The target was a hydroxyacylglutathione hydrolase from Rhizopus, possibly a single domain of it: MIVKPVPCLQDNYAYLLLDQASKKAAVVDPVEPDNVFKALESYPDYTLSMILTTHHHYDHAGGNAKLLSKLSVPCYGGSNQVKAVTNVIKANETIRLGNIQIRALATAGHTMDHICYFAQENDDHAVFTGDW

The starting design was a 94-residue minibinder: MNLTAKEQDEVIERNVRKLLKALGLPPDSPARAVLDPDSRYLAVFAKNEKGEWLASLVELDENGEFISYREAVDAHANDKEGGRVQLFARFRRQ

The two are predicted to dock like this:
């Protein structure tokens, strides 16, 4: 799997998670969708297929809605309070991105709808925490 | 692992402590962790005395006991106001 950090705003990052076998991509917290699309120009064979949202507070919702206005893909989040969410995911549930398994994990002792995403492909692992 | 939320917190706490010792870090080092009880991996982010975030993936046995750990091959930490931090890490078997 490939992970590409995408700088957004002055103090944020979105992350592209790329499945090399299927040429599908997920984006984590796409706060500035135009920056995400520009980063995808380096991966022209890949198709963005899902949004993963770690936290409902603070306006990743503006990025989600703008991205969804251009693409019809599942938008995962930990609760219906995540703006533009289409698929609520609970802790310990999984999503597949081709050969990559993505598990939603709860953060210990904090926000009820904060989700860390734990991606696994064979012996390769990645974790995306959002703002902890 | 078939654990309650309290039991998962206890597994996290004791294994973070073991990891900090293995890394040579003080036991009160700032740390964040998430547990995947199905794969038996614990991802741990710990802050060293220089203020740098280190990322480790801890492997646990079926009883939640420490087997081994490996360091991230790629990691990113973005400290924010109010003590929040945005973390990412990638781990690969050596």
């Amino acid at each position: 799997m490939i992970v590409k950090p995408v700088p957004c705003l002055q103090d944020n990052y979105a992350y592209l998670l790329l499945d090399q076998a299927s040429k599908k991509a997920a984006v984590v917290d796409p706060v500035e969708p135009d920056n995400v699309f520009k980063a995808l120009e380096s991966y022209p064979d890949y198709t963005l297929s899902m949004i993963l949202t770690t936290h409902h507070h603070y306006d990743h919702a503006g990025g989600n809605a703008k991205l969804l206005s251009k693409l019809s893909v599942p938008c995962y989040g930990g609760s219906n309070q995540v703006k533009a969410v289409t698929n609520v995911i609970k802790a310990n549930e999984t999503i597949r991105l081709g050969n990559i398994q993505i598990r939603a994990l709860a953060t210990a002792g904090h926000t009820m709808d904060h989700i860390c995403y734990f991606a696994q492909e064979n012996d390769d692992h990645a974790v995306f925490t959002g703002d902890w | 692992m078939n654990l309650t939320a309290k039991e998962q917190d206890e597994v996290i706490e004791r294994n973070v402590r073991k990891l900090l010792k293995a890394l040579g870090l003080p036991p009160d080092s700032p740390a964040r962790a998430v547990l995947d009880p199905d794969s038996r991996y614990l991802a741990v982010f710990a802050k060293n005395e220089k203020g740098e975030w280190l990322a480790s993936l801890v492997e646990l046995d079926e009883n939640g006991e420490f087997i081994s750990y490996r360091e991230a091959v790629d990691a990113h930490a973005n400290d924010k106001e109010g003590g929040r931090v945005q973390l990412f890490a990638r781990f690969r078997r050596q």

The site was built largely from target strands, with neighbouring loops. The binder's sixth strand paired backbone to backbone with target H125, V127, T129 and W132. On one side lay target V3, Y13, Y15 and F128, and on the other L105, C116 and F118, with the charged R103, D123, D124 and D131 nearby. All structures and outcomes below are model predictions, untested by experiment.

## Round 1: positions 76, 78 and 86

Applied to the binder, H76→I, N78→T and Q86→R were predicted to be neutral for binding. Positions 76 and 78 gave up hydrogen bonds to target Y15 and D11, while R86 bonded to D11 and N12 and took over binder K80's salt bridge with target D131. Gains and losses may have cancelled, and the starting design remained the baseline.

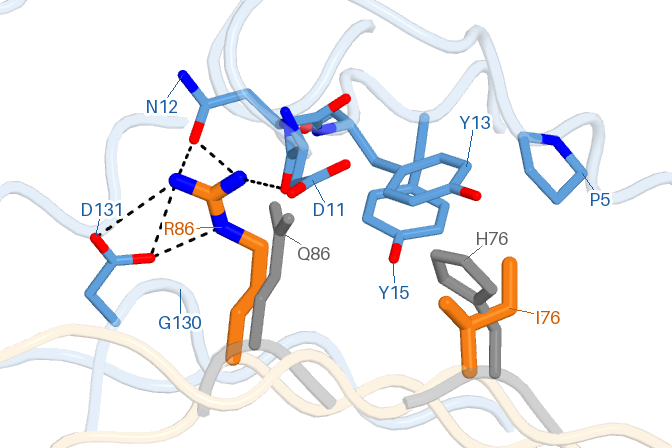
Q86→R and H76→I near target D11, Y13 and D131, with old side chains gray, new ones orange and target residues blue. These views use one predicted model apiece and draw its polar contacts as dashes; the text goes by what most predictions agree on, which may be fewer bonds.

## Round 2: positions 36, 88 and 90

The variant D36→Q, F88→K and R90→E showed a large loss in predicted affinity and was discarded. It could not be placed reliably on the target, so any explanation rests on the old contacts. The edits removed charge pairings with target R103 and D124 and put a lysine where a ring had met V3, Y15 and F128.

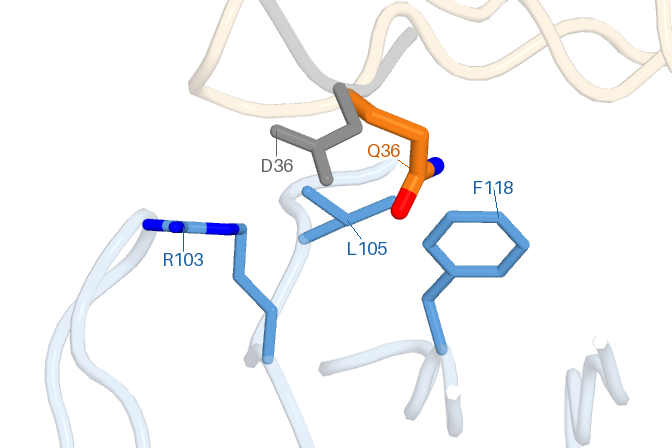
D36→Q, laid onto the earlier design's pose, with target R103, L105 and F118.

## Round 3: positions 32, 70 and 84

With R32→V, R70→N and R84→Y, modelled affinity sank far below the baseline, which stood. V32 still touched target W132, but N70 lost the hydrogen bond to H125, and Y84 traded a salt bridge with D131 for contact with H110 and W132. Removing three arginines plausibly suited this acid-bearing site poorly.

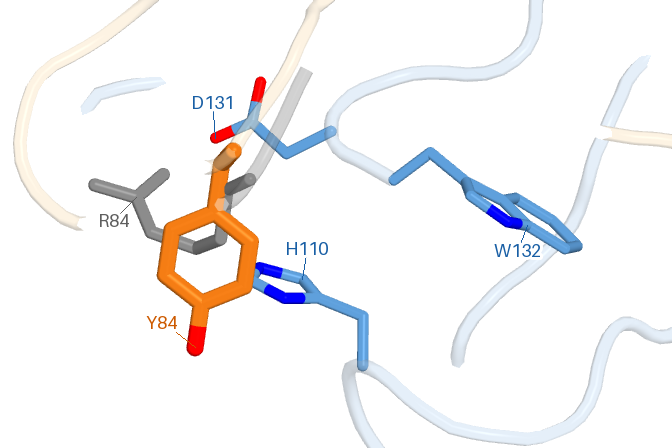
R84→Y with target H110, D131 and W132.

## Round 4: positions 45 and 86

F45→P and Q86→N were predicted to be detrimental and were dropped. Proline, which fits strands poorly, kept contact with target W132 but lost the phenylalanine's hold on V127 and T129. The shorter N86 left target Y13 and bonded to G130 and D131 instead.

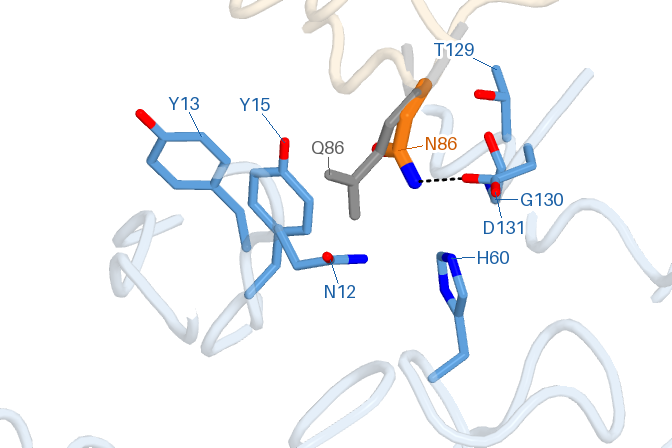
Q86→N with target Y13, G130 and D131.

## Round 5: positions 38 and 90

D38→E and R90→F gave a gain in computed affinity and formed the new baseline. The loop residue E38 preserved the salt bridge to target R103. F90, in the pairing strand, gave up a salt bridge with target D124 but lay against M1, D124 and H125. Broader packing may explain the gain, although neither edit was tried alone.

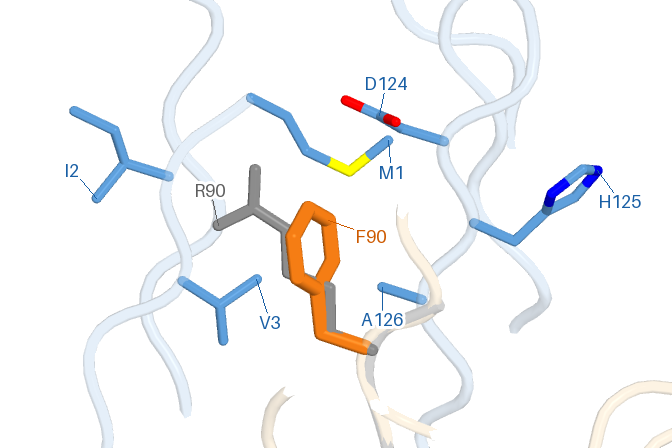
R90→F with target M1, D124 and H125.

## Round 6: positions 5, 34 and 86

Expected affinity stayed about level with A5→P, V34→L and Q86→D, so the baseline was unchanged. Binder position 5, in a helix, made no lasting contact with the target. L34 added target C116 to its neighbours L105 and W132, whereas D86 lost Y13 and sat near the like-charged D131, possibly offsetting that packing.

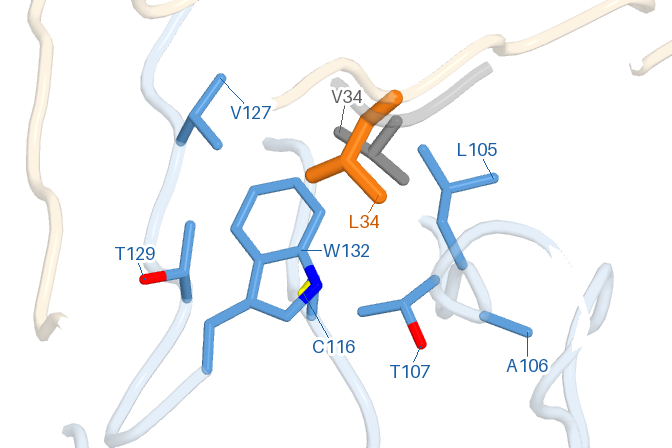
V34→L with target L105, C116 and W132.

## Round 7: positions 35, 86 and 93

L35→D, Q86→M and R93→S were predicted to weaken binding and were not kept. Position 35 only grazed target L105 in either form. M86 lost the hydrogen bond to the target's Y13 backbone, and S93 the salt bridge to D123. Elsewhere, binder E38 and H76 lost polar links to target R103 and Y15, so the cost may have been distributed.

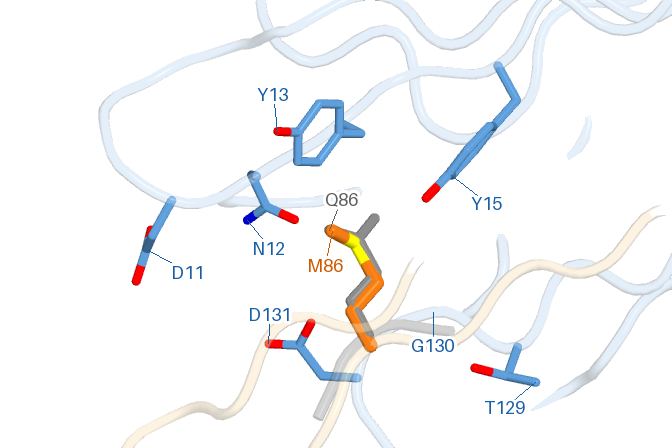
Q86→M with target N12, Y13 and G130.

## Round 8: positions 34, 78 and 87

The variant V34→L, N78→V and L87→F gained predicted affinity and became the baseline. L34 met target L105 and C116, and V78 exchanged a hydrogen bond to the D11 backbone for packing against D11 and Y13. F87 kept the strand pairing and set a larger side chain against target T129 and W132, while binder H76 gained packing with P5 and Y15. Better nonpolar fit is a plausible shared cause.

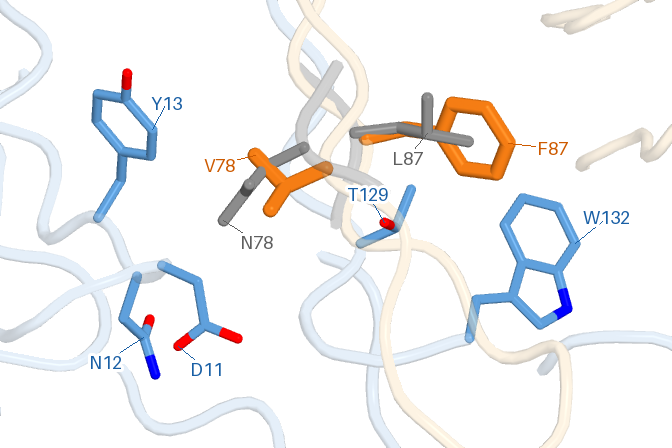
L87→F and N78→V with target D11, Y13, T129 and W132.

## Round 9: positions 34, 70 and 88

Modelled affinity fell below the baseline with L34→A, R70→Q and F88→H, and they were rejected. A34 lost target C116, and Q70 lost the arginine's links to D123 and H125. H88 gained a hydrogen bond to target V127 but missed P5, and its polar ring probably suited this hydrophobic patch less well.

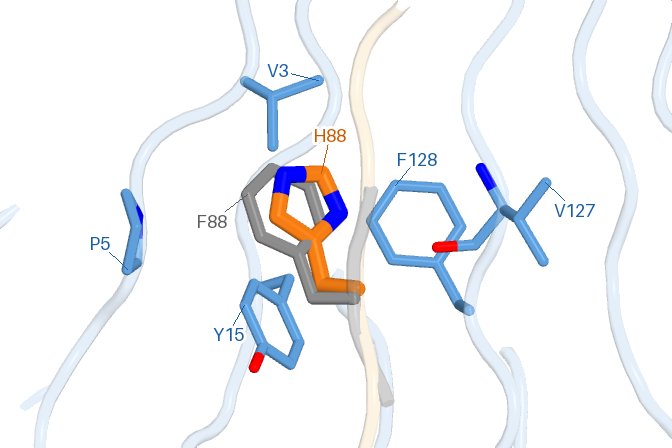
F88→H with target V3, P5, Y15, V127 and F128.

## Round 10: positions 39, 89 and 91

S39→W, A89→I and F91→S were predicted to be strongly detrimental and were discarded. W39 spread from its loop across target Q101, R103, F118 and Q120, and I89 added packing on V127. S91 kept its backbone pairing but no longer covered target H125. That loss, or crowding by the larger residues, may have outweighed the added contacts.

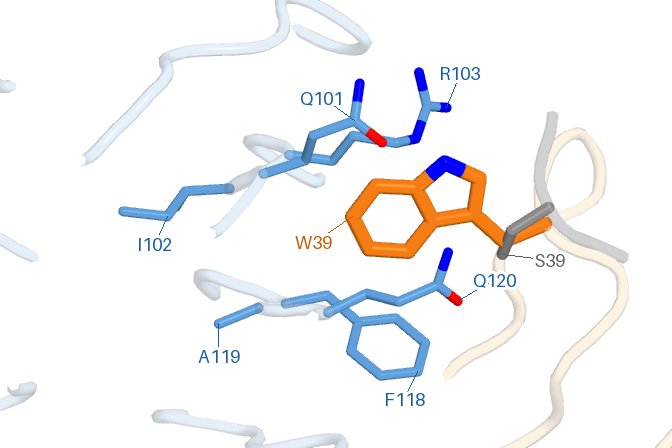
S39→W with target Q101, R103, F118 and Q120.

## Round 11: positions 89 and 93

A89→G and R93→M left computed affinity about the same, and the baseline stood. G89 retained the backbone pairing with target V127, and M93 still touched D123, though its backbone bond to D124 was gone. Neither original side chain appeared essential.

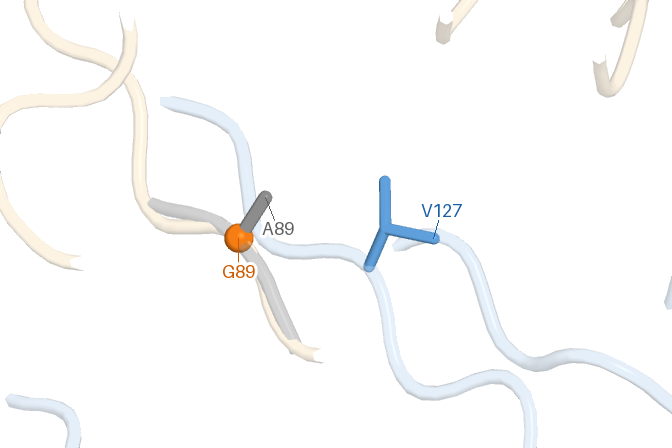
A89→G with target V127.

## Round 12: positions 84 and 93

With R84→H and R93→K, predicted affinity stayed roughly level, and neither edit was adopted. H84 still rested against target D131 and W132 without the salt bridge, suggesting that this charge pair was dispensable. K93 remained beside target D123.

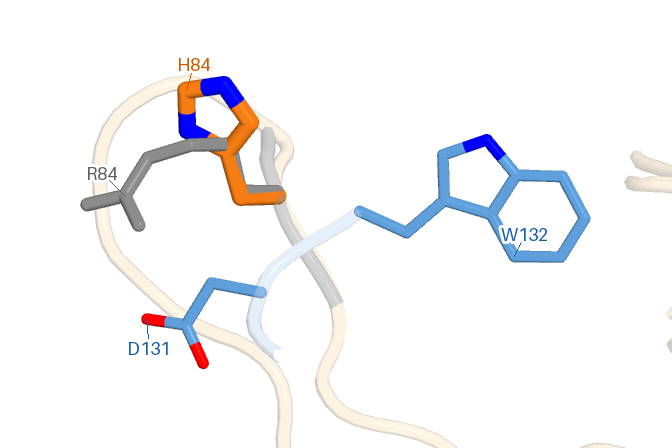
R84→H with target D131 and W132.

## Round 13: positions 70 and 76

R70→K and H76→Y were predicted to be neutral, leaving the baseline in place. K70 kept only the hydrogen bond to the target's D123 backbone, and Y76 kept P5 and Y13 but lost Y15. Retaining a long, positive side chain at 70 may have been sufficient.

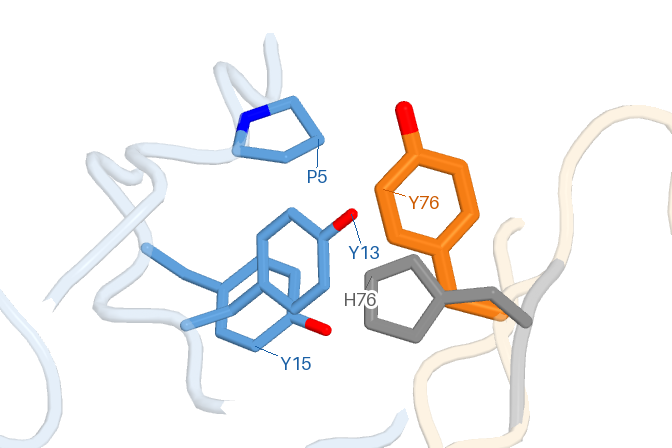
H76→Y with target P5, Y13 and Y15.

## Round 14: positions 32, 41 and 85

The variant R32→Y, Y41→D and V85→A lost predicted affinity and was set aside. Y32 lacked the hydrogen bond to the target's W132 backbone, while A85 preserved the strand pairing. D41 bonded to target H125 rather than D123, but placed a small charged group against F118, probably a poor substitute for a ring.

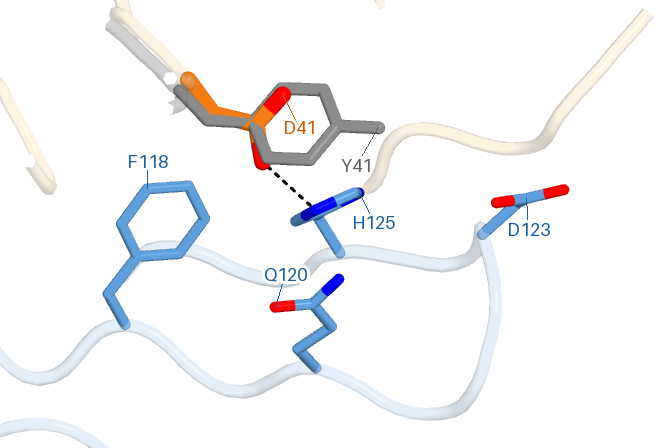
Y41→D with target F118, D123 and H125.

## Round 15: positions 85 and 87

Expected affinity dropped below the baseline with V85→P and F87→L, which were not carried forward. Both positions kept backbone bonds to the target, but L87 no longer reached W132. Proline may also have strained the pairing strand, so the loss could not be assigned to the missing ring alone.

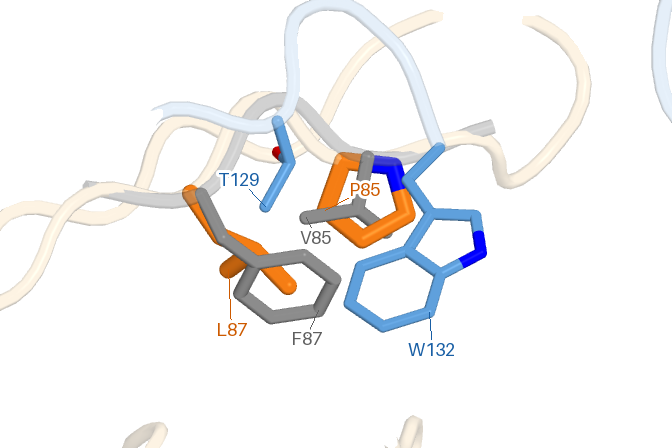
F87→L and V85→P with target T129 and W132.

## Round 16: positions 80 and 91

K80→I and F91→L were predicted to impair binding and were dropped. I80 could form neither the lysine's hydrogen bond to the target's D11 backbone nor its salt bridge with D131. L91 still paired with and touched target H125, though perhaps less snugly than a flat ring.

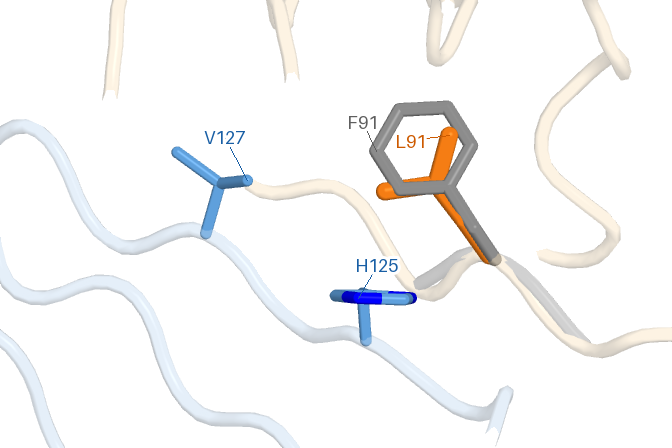
F91→L with target H125 and V127.

## Round 17: positions 84 and 88

R84→Y and F88→L brought a loss in computed affinity, and the baseline held. Y84 reached target H110 but lacked the D131 salt bridge, a loss that had been tolerated with histidine. L88 kept target V3, Y15 and F128 but missed P5. A bulky tyrosine or a less well filled patch could each have contributed.

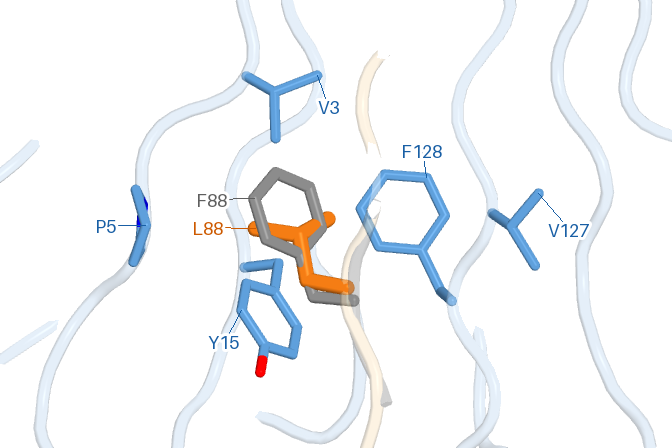
F88→L with target V3, P5, Y15 and F128.

## The resulting design

The best design came from round 8 and carried V34→L, D38→E, N78→V, L87→F and R90→F. It had a confidently modelled interface and was predicted to bind better than the start.

Its sequence was: MNLTAKEQDEVIERNVRKLLKALGLPPDSPARALLDPESRYLAVFAKNEKGEWLASLVELDENGEFISYREAVDAHAVDKEGGRVQFFAFFRRQ

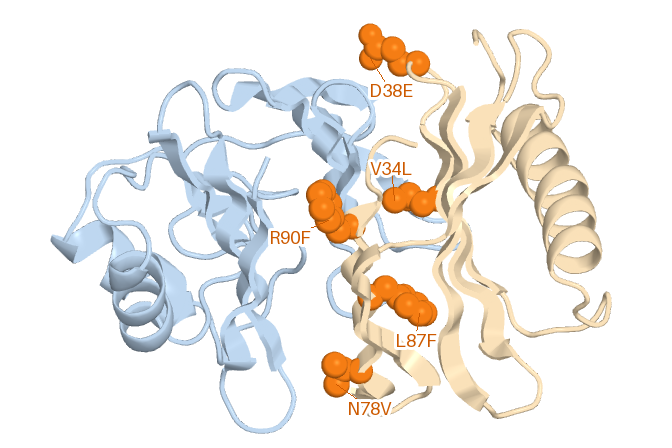
The whole final complex, with the target pale blue, the binder pale orange and side chains differing from the start as orange spheres.

Because edits always came in groups, preferences at single positions remained inferences. The predictions favored a binder strand, residues 85 to 91, paired along target H125 to W132 and rich in phenylalanine: F87 against W132, F88 against V3, P5, Y15 and F128, F90 near M1, and F91 on H125. Binder L34, Y41, F45 and V78 extended this packing.

Around that core, the predictions favored acids at binder 36 and 38 facing target R103, a long basic residue at 70 near D123, and lysine at 80 near D11 and D131. Binder positions 76 and 93 tolerated several side chains, as did 86, though not in every combination. The changes to avoid, judging from the variants predicted to bind worse, were prolines in the interface strands, smaller or polar replacements for the aromatic residues, neutral amides at 70, tyrosine at 84, and added bulk at 39 and 89.